# Side-chain swaps in a minibinder against a Pseudomonas cell wall hydrolase

The target is a cell wall hydrolase from Pseudomonas, or possibly one domain of it. The site spreads over several loops, a short strand and some helical segments, with tryptophans and tyrosines set among polar groups.

Target sequence: MSDREVDVLARTLWGEARGEGFAGMVAVGFTIKNRAARPGWWGKDIISVCQHPWQYSCWNVKDPNHQYLSGARPIPSAEYVKAREAALVVIAGRQADPTGGATHYYSTSLKTPPAWSVKAKQTVQIGRHRFFRDVP

The starting design is a helical minibinder of 92 residues: MTLEELEKKLIKIYKEGKKKGKSTKEIVDGILEELVNYQLENDMDIESALELVVRIGKKLGLKKYKKAKKAFAEYLKNDKDELLEEVVYEIV

This is the structural model for those sequences.
């Protein structure tokens, strides 16, 4: 576990899931860890999964949150501390994976289920996210 | 590599995968990997990638391109990056 790995994950969780609360950030974090454990088009480690093109828009230069992820502007300290705590839970394995091994999720606000989800296994819903494993 | 060369390569991935009996996932993963590799060298934006995927589906005669266009429109509203995988999966 490296300080950079924890920091990159924390910034990703803040950018992607801060509105889902701590449990939501931990859940998204485990999908990233699960992807890193199964290298593929999405990347081969936590950093490359987080920063993979088009995966998390907060890393895109044109995204309003990019200034925070790049460090040009500080993430508000209380928010960063919470995101970093979630990242540590994930990386250090301080709790069991609440997503049941998921690698995918989609928002409950999405009216039509994604095609990739139809034959996948939904494992859990946490907050406004439905989590899936075994995407065929 | 040029955008035309990328288009031909993606079409080849689909056609060879279908001929060899590859699963939908295997074909989708191959297409996604190639799109990402292209972006890393050429700084392609997401809108261009989505347009290319829809165009390929149409050229291949894949009738699902309507669903792919709908997923594309929904992505633009919600700015969800994981929708690129969805659009590719809808085409294949």
């Amino acid at each position: 576990m490296s300080d950079r790995e924890v920091d990159v994950l924390a910034r990703t969780l803040w950018g992607e899931a801060r509105g889902e609360g701590f449990a939501g950030m931990v859940a998204v974090g485990f999908t990233i860890k699960n992807r890193a454990a199964r290298p593929g088009w999405w990347g081969k480690d936590i950093i490359s999964v987080c920063q993979h093109p088009w995966q998390y828009s907060c890393w895109n230069v044109k995204d309003p949150n990019h200034q925070y992820l790049s460090g040009a502007r500080p993430i508000p300290s209380a928010e960063y501390v919470k995101a970093r705590e979630a990242a540590l839970v994930v990386i250090a394995g301080r709790q069991a994976d609440p997503t049941g091994g998921a690698t995918h999720y989609y928002s409950t606000s999405l009216k039509t289920p994604p095609a990739w989800s139809v034959k996948a296994k939904q494992t859990v819903q946490i907050g406004r996210h439905r989590f899936f494993r075994d995407v065929p | 590599m040029t955008l035309e060369e990328l288009e031909k390569k993606l079409i080849k991935i689909y056609k060879e995968g279908k001929k060899k009996g590859k699963s939908t996932k295997e074909i989708v993963d191959g297409i996604l990997e190639e799109l990402v590799n292209y972006q890393l060298e050429n700084d392609m934006d997401i809108e261009s990638a989505l347009e290319l995927v829809v165009r390929i589906g149409k050229k291949l005669g894949l009738k699902k391109y309507k669903k792919a266009k709908k997923a594309f429109a929904e992505y633009l509203k919600n700015d969800k990056d994981e929708l690129l995988e969805e659009v590719v999966y809808e085409i294949v």

Each variant is built on the best design so far and compared with it. All structures, and all judgments of stronger or weaker binding, are computed rather than measured.

## 1. D79P+E86S

The binder's Asp79, in the loop before helix 5, only grazes target Ser57. Glu86, in that helix, lies against target Pro114 and Ala115 and hydrogen-bonds to the Ala115 backbone. With both swaps applied, predicted binding is greatly enhanced, and both carry forward.

Pro79 makes no lasting contact, and Ser86 just brushes target Pro114, Ala115 and Trp116. The binder shifts, however: its helix 2 gives up packing against target Trp41, while its Leu32 and Gln39 engage target Trp54. A stiffer loop or a smaller side chain may allow a better seating, but the two effects cannot be separated.

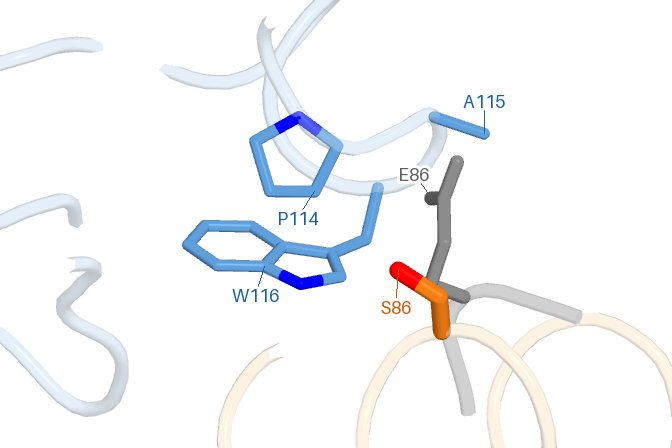
E86S beside target Pro114, Ala115 and Trp116, with the old side chain gray, the new one orange and target residues blue. Here and below, any dashes link polar atoms that lie close in one sampled model; the description keeps to bonds found in a majority of the models.

## 2. E82M+L84G

Binder Glu82, in the same loop, now touches target Tyr106 and hydrogen-bonds to the Ser107 backbone. Leu84, in binder helix 5, rests on target Trp54. The model estimates that the pair boosts binding, so this becomes the best design so far.

The pose shifts again. Met82 settles among target Arg35, His104, Tyr105 and Trp116, its backbone hydrogen-bonding to Trp116, while Gly84 hardly reaches Trp54. Flexible, nonpolar methionine suits aromatic surroundings and plausibly outweighs the lost leucine contact, though neither swap is isolated here.

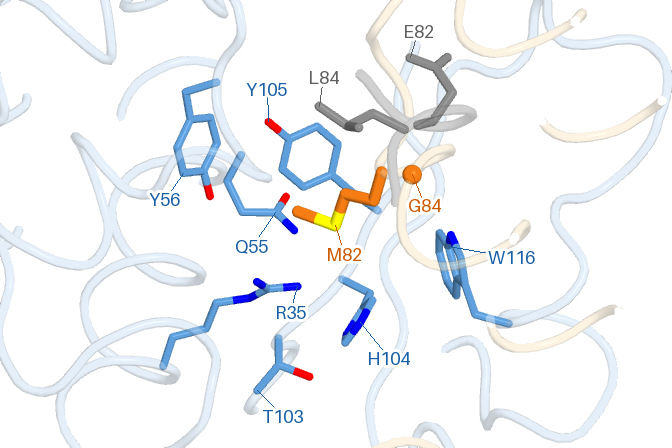
E82M+L84G with target residues including Arg35, His104, Tyr105 and Trp116.

## 3. G84S

Binder Gly84 has no side chain to offer target Trp54. Set against the best design so far, G84S is superior in computed binding, and it is kept.

Ser84 lies against Trp54 and hydrogen-bonds to its backbone, although binder Gln39 loses its packing there. The gain probably comes from a hydroxyl that reaches the target's main chain while adding little bulk. Replacing glycine may also steady the helix.

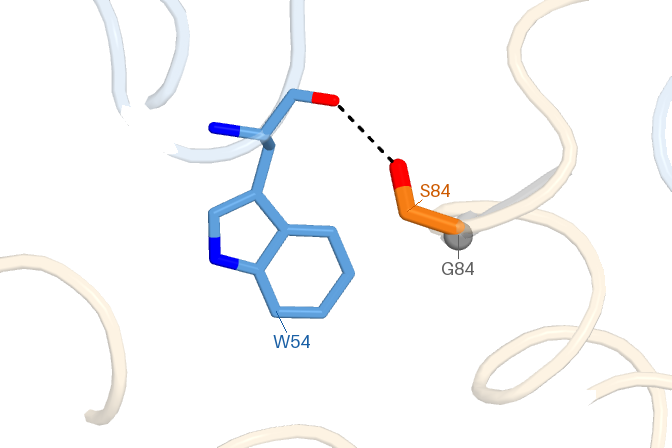
G84S next to target Trp54.

## 4. D81L+S86L

Asp81, in the binder's loop, contacts target Tyr106, Ser107 and Leu110. Its side chain hydrogen-bonds to the Ser107 backbone, and its own backbone to target Trp116. Binder Ser86 by now bonds to the backbone of target Ala115. The doubly swapped binder is predicted to grip far less tightly, and it is set aside.

Leu81 still touches Tyr106 and Leu110, but Leu86 only skims target Pro114 and Trp116. The hydrogen bonds at both positions disappear and the pose moves. Leucine's side chain cannot pair with backbone polar groups, a likely cost at either site.

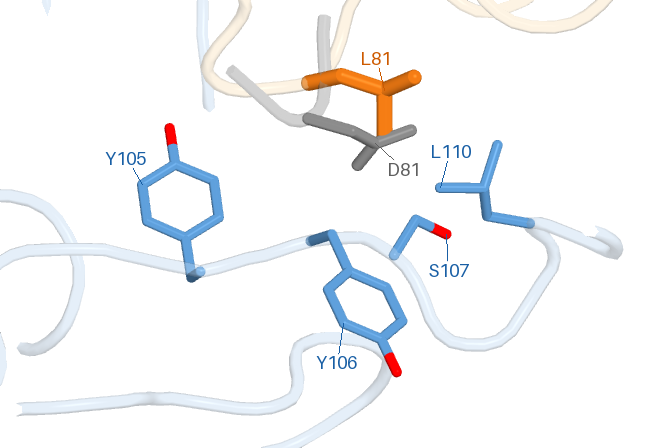
D81L with target Tyr105, Tyr106, Ser107 and Leu110.

## 5. Y89G

Tyr89, in binder helix 5, lies across target Ala115, Trp116 and Pro136 and hydrogen-bonds to the Pro136 backbone. Y89G is expected to bind much less avidly than the best design so far, so tyrosine stays.

Gly89 holds no persistent contact, and binder Lys25 also leaves Pro136. This single swap marks Tyr89 as a probable anchor, although glycine may loosen the helix as well as remove the ring.

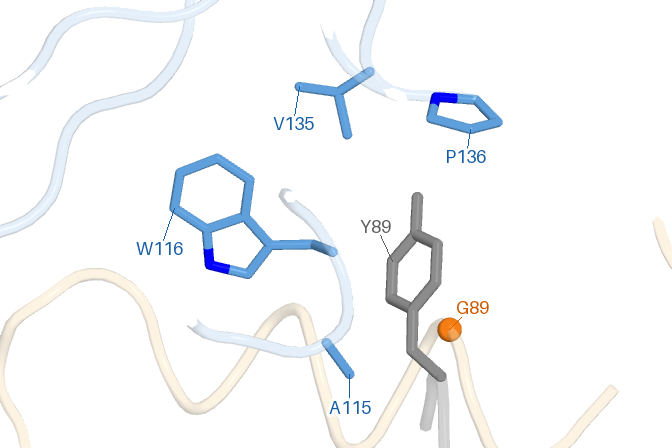
Y89G with target Ala115, Trp116, Val135 and Pro136.

## 6. S86N

Binder Ser86 hydrogen-bonds to the main chain of target Ala115. Predicted affinity after S86N stands about level with that of the best design so far, which keeps its serine.

Asn86 preserves the bond and adds contact with target Pro114 and Trp116. Meanwhile binder Asp81 loses its bond to Trp116, and binder Met82 its contact with target Tyr56. The gains and losses may roughly cancel.

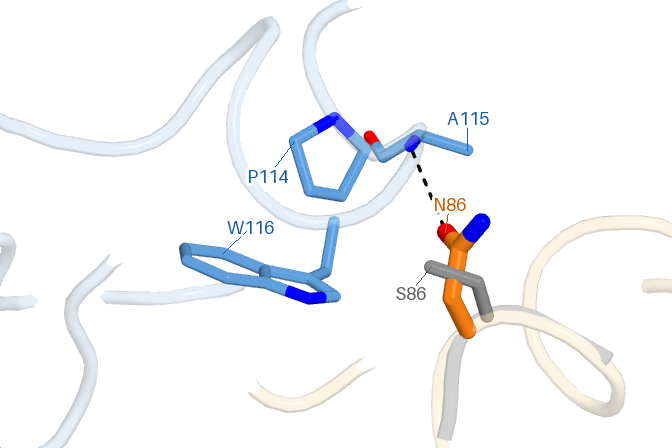
S86N beside target Pro114, Ala115 and Trp116.

## 7. P79I+Y89S

In the current pose, binder Pro79 touches target Ser57 and hydrogen-bonds to it through its own backbone. Binder Tyr89 spans target Ala115, Trp116 and Pro136. With these swaps applied, modelled binding is sharply reduced, and neither is kept.

The variant cannot be placed reliably, so its contacts are unknown. Losing the tyrosine ring could be enough, judging by Y89G, but a looser loop may contribute.

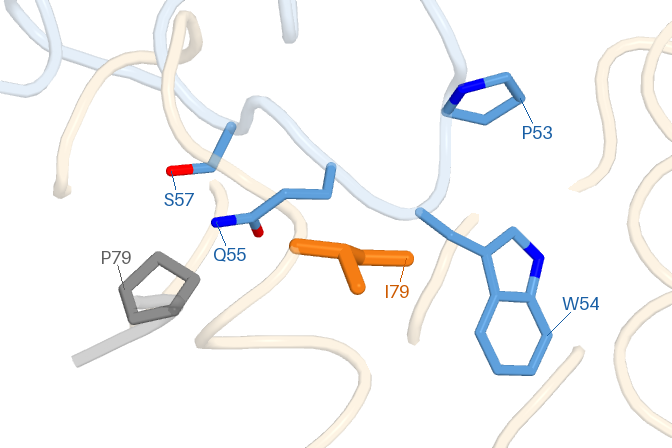
P79I near target Pro53, Trp54, Gln55 and Ser57, with the variant laid onto the earlier design's pose.

## 8. I46D+M82L

Ile46, in binder helix 3, leans on target Trp54. Binder Met82 occupies a pocket formed by target Arg35, Gln55, Tyr56, His104, Tyr105 and Trp116. The model estimates that the pair greatly diminishes binding, and it is dropped.

No dependable pose emerges. Aspartate would put a charge against the indole of Trp54, and branched leucine might fit the pocket poorly. Either or both could be responsible.

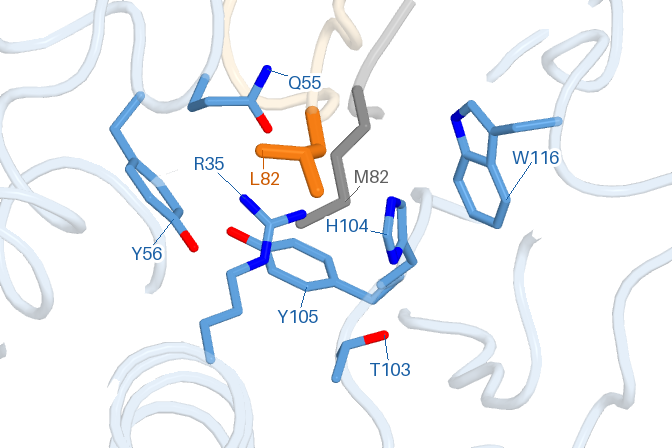
M82L with target residues including Arg35, Tyr56, His104 and Trp116.

## 9. Y75M+P79H

Tyr75, in binder helix 4, makes glancing contact with target Asn60, while binder Pro79 sits against target Ser57. Compared with the best design so far, this variant is far inferior in predicted binding and goes no further.

Its placement is too uncertain for contacts to explain the loss. Proline may shape the loop, or Tyr75 may support the binder's own fold.

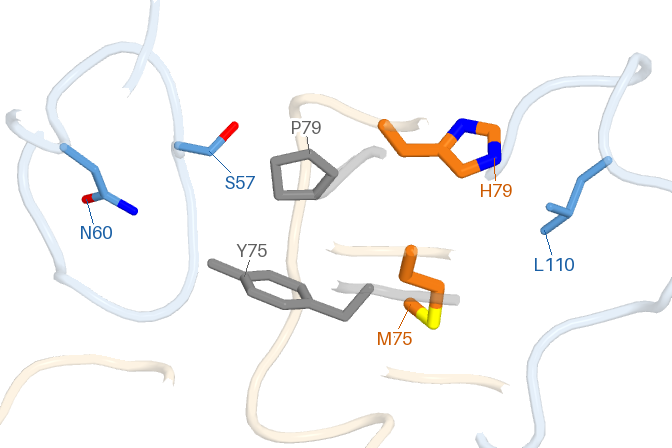
Y75M+P79H near target Ser57, Asn60 and Leu110, with the variant superposed on the earlier design's pose.

## 10. L50K+Y89F

Leu50, in binder helix 3, contacts target Trp54. Binder Tyr89 combines ring packing with its hydrogen bond to target Pro136. The L50K+Y89F form is predicted to hold the target far less tightly, so both original residues remain.

There is no trustworthy pose to inspect. Lysine would bring charge into the nonpolar cluster around Trp54, and phenylalanine lacks the hydroxyl for the Pro136 bond. We cannot tell whether phenylalanine alone would be tolerated.

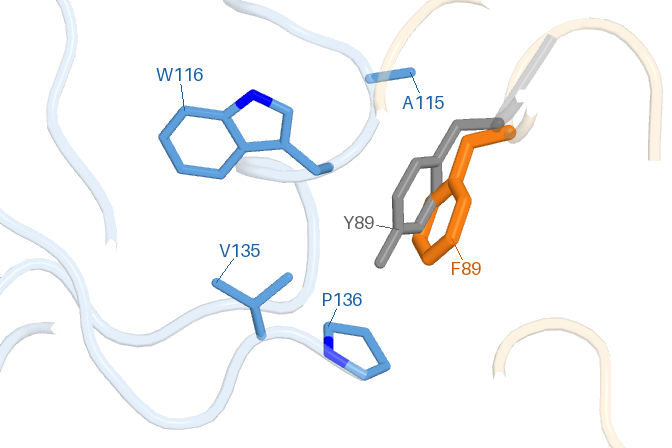
Y89F with target Ala115, Trp116, Val135 and Pro136.

## 11. M82H+S84G

Binder Met82 fills the pocket beside target His104 and Trp116, and binder Ser84 bonds to the backbone of target Trp54. The variant is expected to bind far less avidly than the best design so far and is discarded.

His82 touches target Leu110 instead of the pocket, and Gly84 loses the hydrogen bond. The binder's loop also loses bonds to target Ser57 and Ser107. S84G reverses a favorable swap, and vacating the pocket probably adds to the cost.

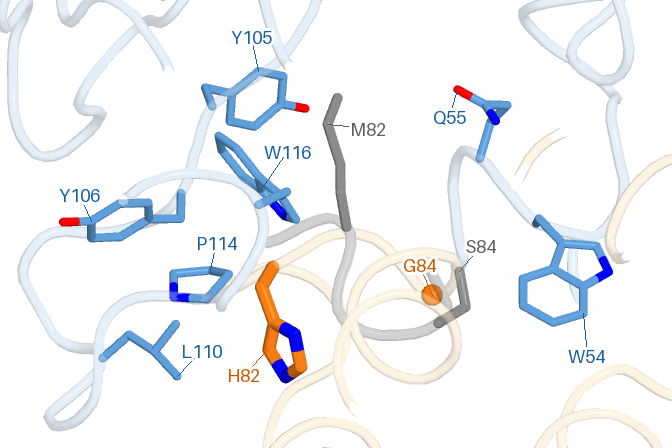
M82H+S84G with target residues including Trp54, Tyr105, Leu110 and Trp116.

## 12. M82Y

Here binder Met82, enclosed by target Arg35, Tyr105, Trp116 and their neighbors, changes alone. Computed affinity after M82Y stands below that of the best design so far, and methionine is retained.

Tyr82 lies outside the pocket against target Leu110 and Pro114, and binder Pro79 loses its bond to target Ser57. The rigid ring seems unable to follow methionine's path, with its new contacts offering only partial compensation.

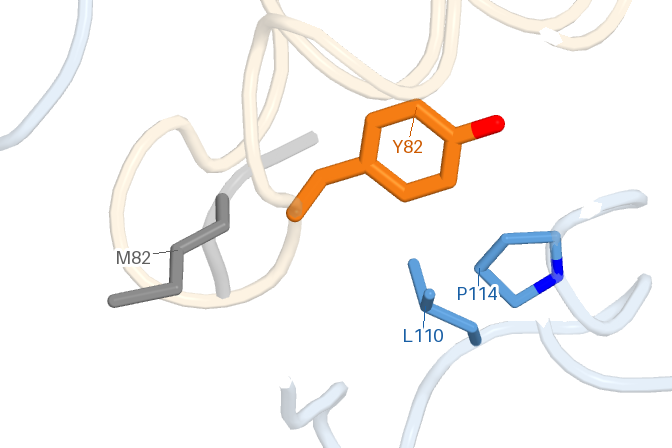
M82Y beside target Leu110 and Pro114, with the old binder laid onto the new pose.

## 13. P79Q+E90Y

Binder Pro79 contacts target Ser57, and Glu90, in binder helix 5, touches target Ala115. With both swaps applied, predicted binding falls steeply, and neither carries forward.

Tyr90 keeps the Ala115 contact, whereas Gln79 merely grazes target Gln55 and Ser57, without the hydrogen bond. Binder Asp81 and Met82 lose contacts too. This suggests that proline organizes the loop, although a penalty from Tyr90 cannot be excluded.

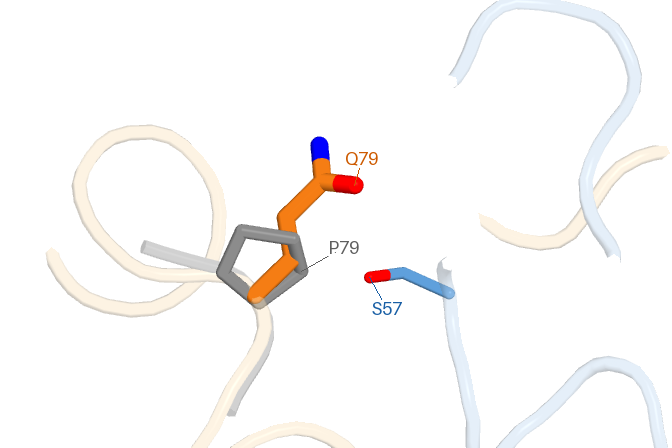
P79Q next to target Ser57.

## 14. K25M+S84L

Lys25, in binder helix 2, reaches target Pro136, and binder Ser84 hydrogen-bonds to target Trp54. The model estimates that these swaps diminish binding, so the best design so far stands.

Met25 touches target Val135 and forms a backbone-to-backbone bond with Pro136. Leu84 still meets Trp54 but makes no hydrogen bond, and binder Val36 loses contact with that tryptophan. A preference for serine at 84 would agree with G84S, though K25M may share the cost.

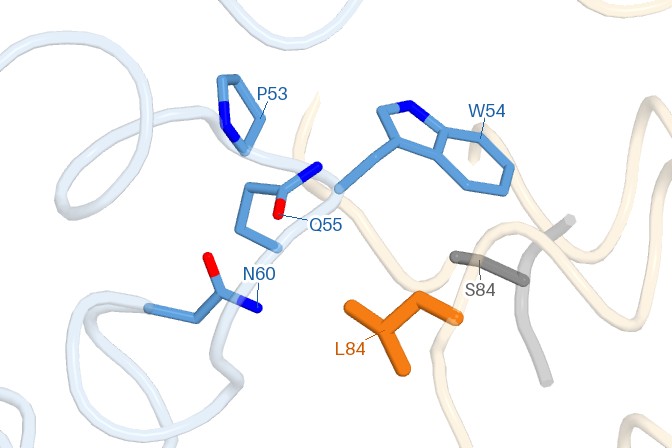
S84L with target Pro53, Trp54, Gln55 and Asn60.

## 15. D81Y

Binder Asp81 lies along target Tyr106, Ser107 and Leu110, bonding to the Ser107 backbone. Set against the best design so far, D81Y is far inferior in modelled binding, and aspartate stays.

Tyr81 keeps the backbone bond to target Trp116 but leaves the strand, resting on target Leu110 and Pro114. As with leucine here, the Ser107 bond is gone, which suggests that a short hydrogen-bond acceptor matters more than added surface.

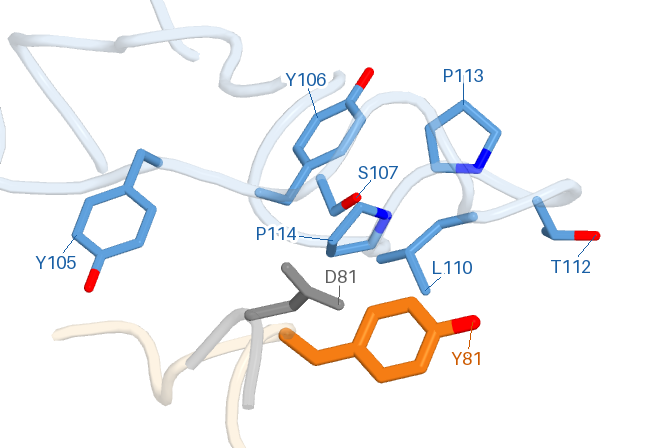
D81Y with target residues including Tyr106, Ser107, Leu110 and Pro114.

## 16. M82V

Binder Met82 extends its unbranched side chain among target Tyr56, His104, Tyr105 and Trp116. The M82V form is predicted to grip much less tightly and is not kept.

Val82 touches only target Leu110. Binder Asp81 trades its side-chain bond to target Ser107 for a backbone one, and binder Lys70 and Glu74 gain contacts with target Thr112 and Leu110. Valine is probably too short for the pocket, so being nonpolar appears insufficient.

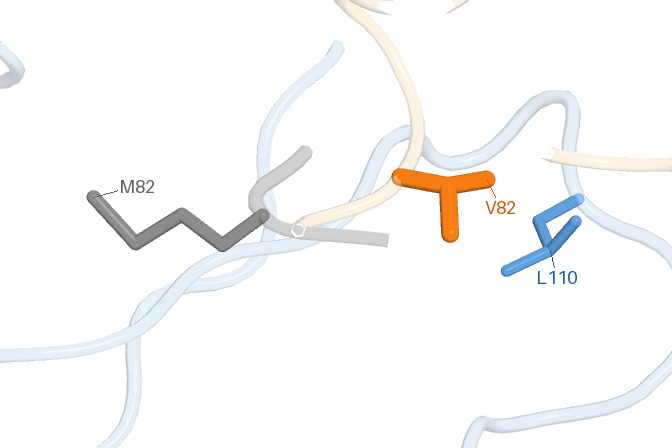
M82V beside target Leu110, with the old binder superposed on the new pose.

## What the target wants from a binder

The best design overall is variant 3. It differs from the start by D79P+E82M+L84S+E86S and is predicted to bind far better, with a confidently modelled interface.

Final sequence: MTLEELEKKLIKIYKEGKKKGKSTKEIVDGILEELVNYQLENDMDIESALELVVRIGKKLGLKKYKKAKKAFAEYLKNPKDMLSESVVYEIV

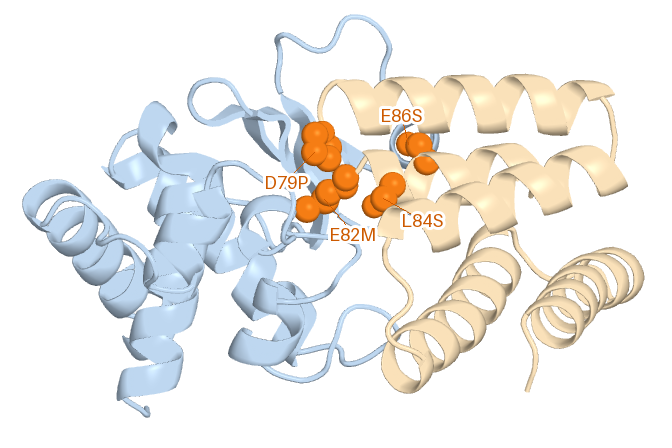
The whole final complex, with the target pale blue, the binder pale orange and side chains that differ from the start as orange spheres.

The predictions favor an interface carried by the binder's loop at 79 to 82 and the helix that follows. Position 82 does best with long, flexible methionine in the pocket around target His104, Tyr105 and Trp116. Position 89 favors tyrosine, reaching from target Trp116 to Pro136.

Around these, the predictions favor short polar side chains that bond to the target's backbone: binder Asp81 to Ser107, Ser84 to Trp54, and serine or asparagine at 86 to Ala115. They also lean toward proline at 79 and nonpolar residues at 46 and 50 against target Trp54, though these positions change only in paired swaps.

The clearest things to avoid, on these predictions, are a ring or a short branched side chain at 82, a bulky replacement for Asp81, and glycine at 84 or 89. Charge at 46 or 50 is also suspect, on less direct evidence.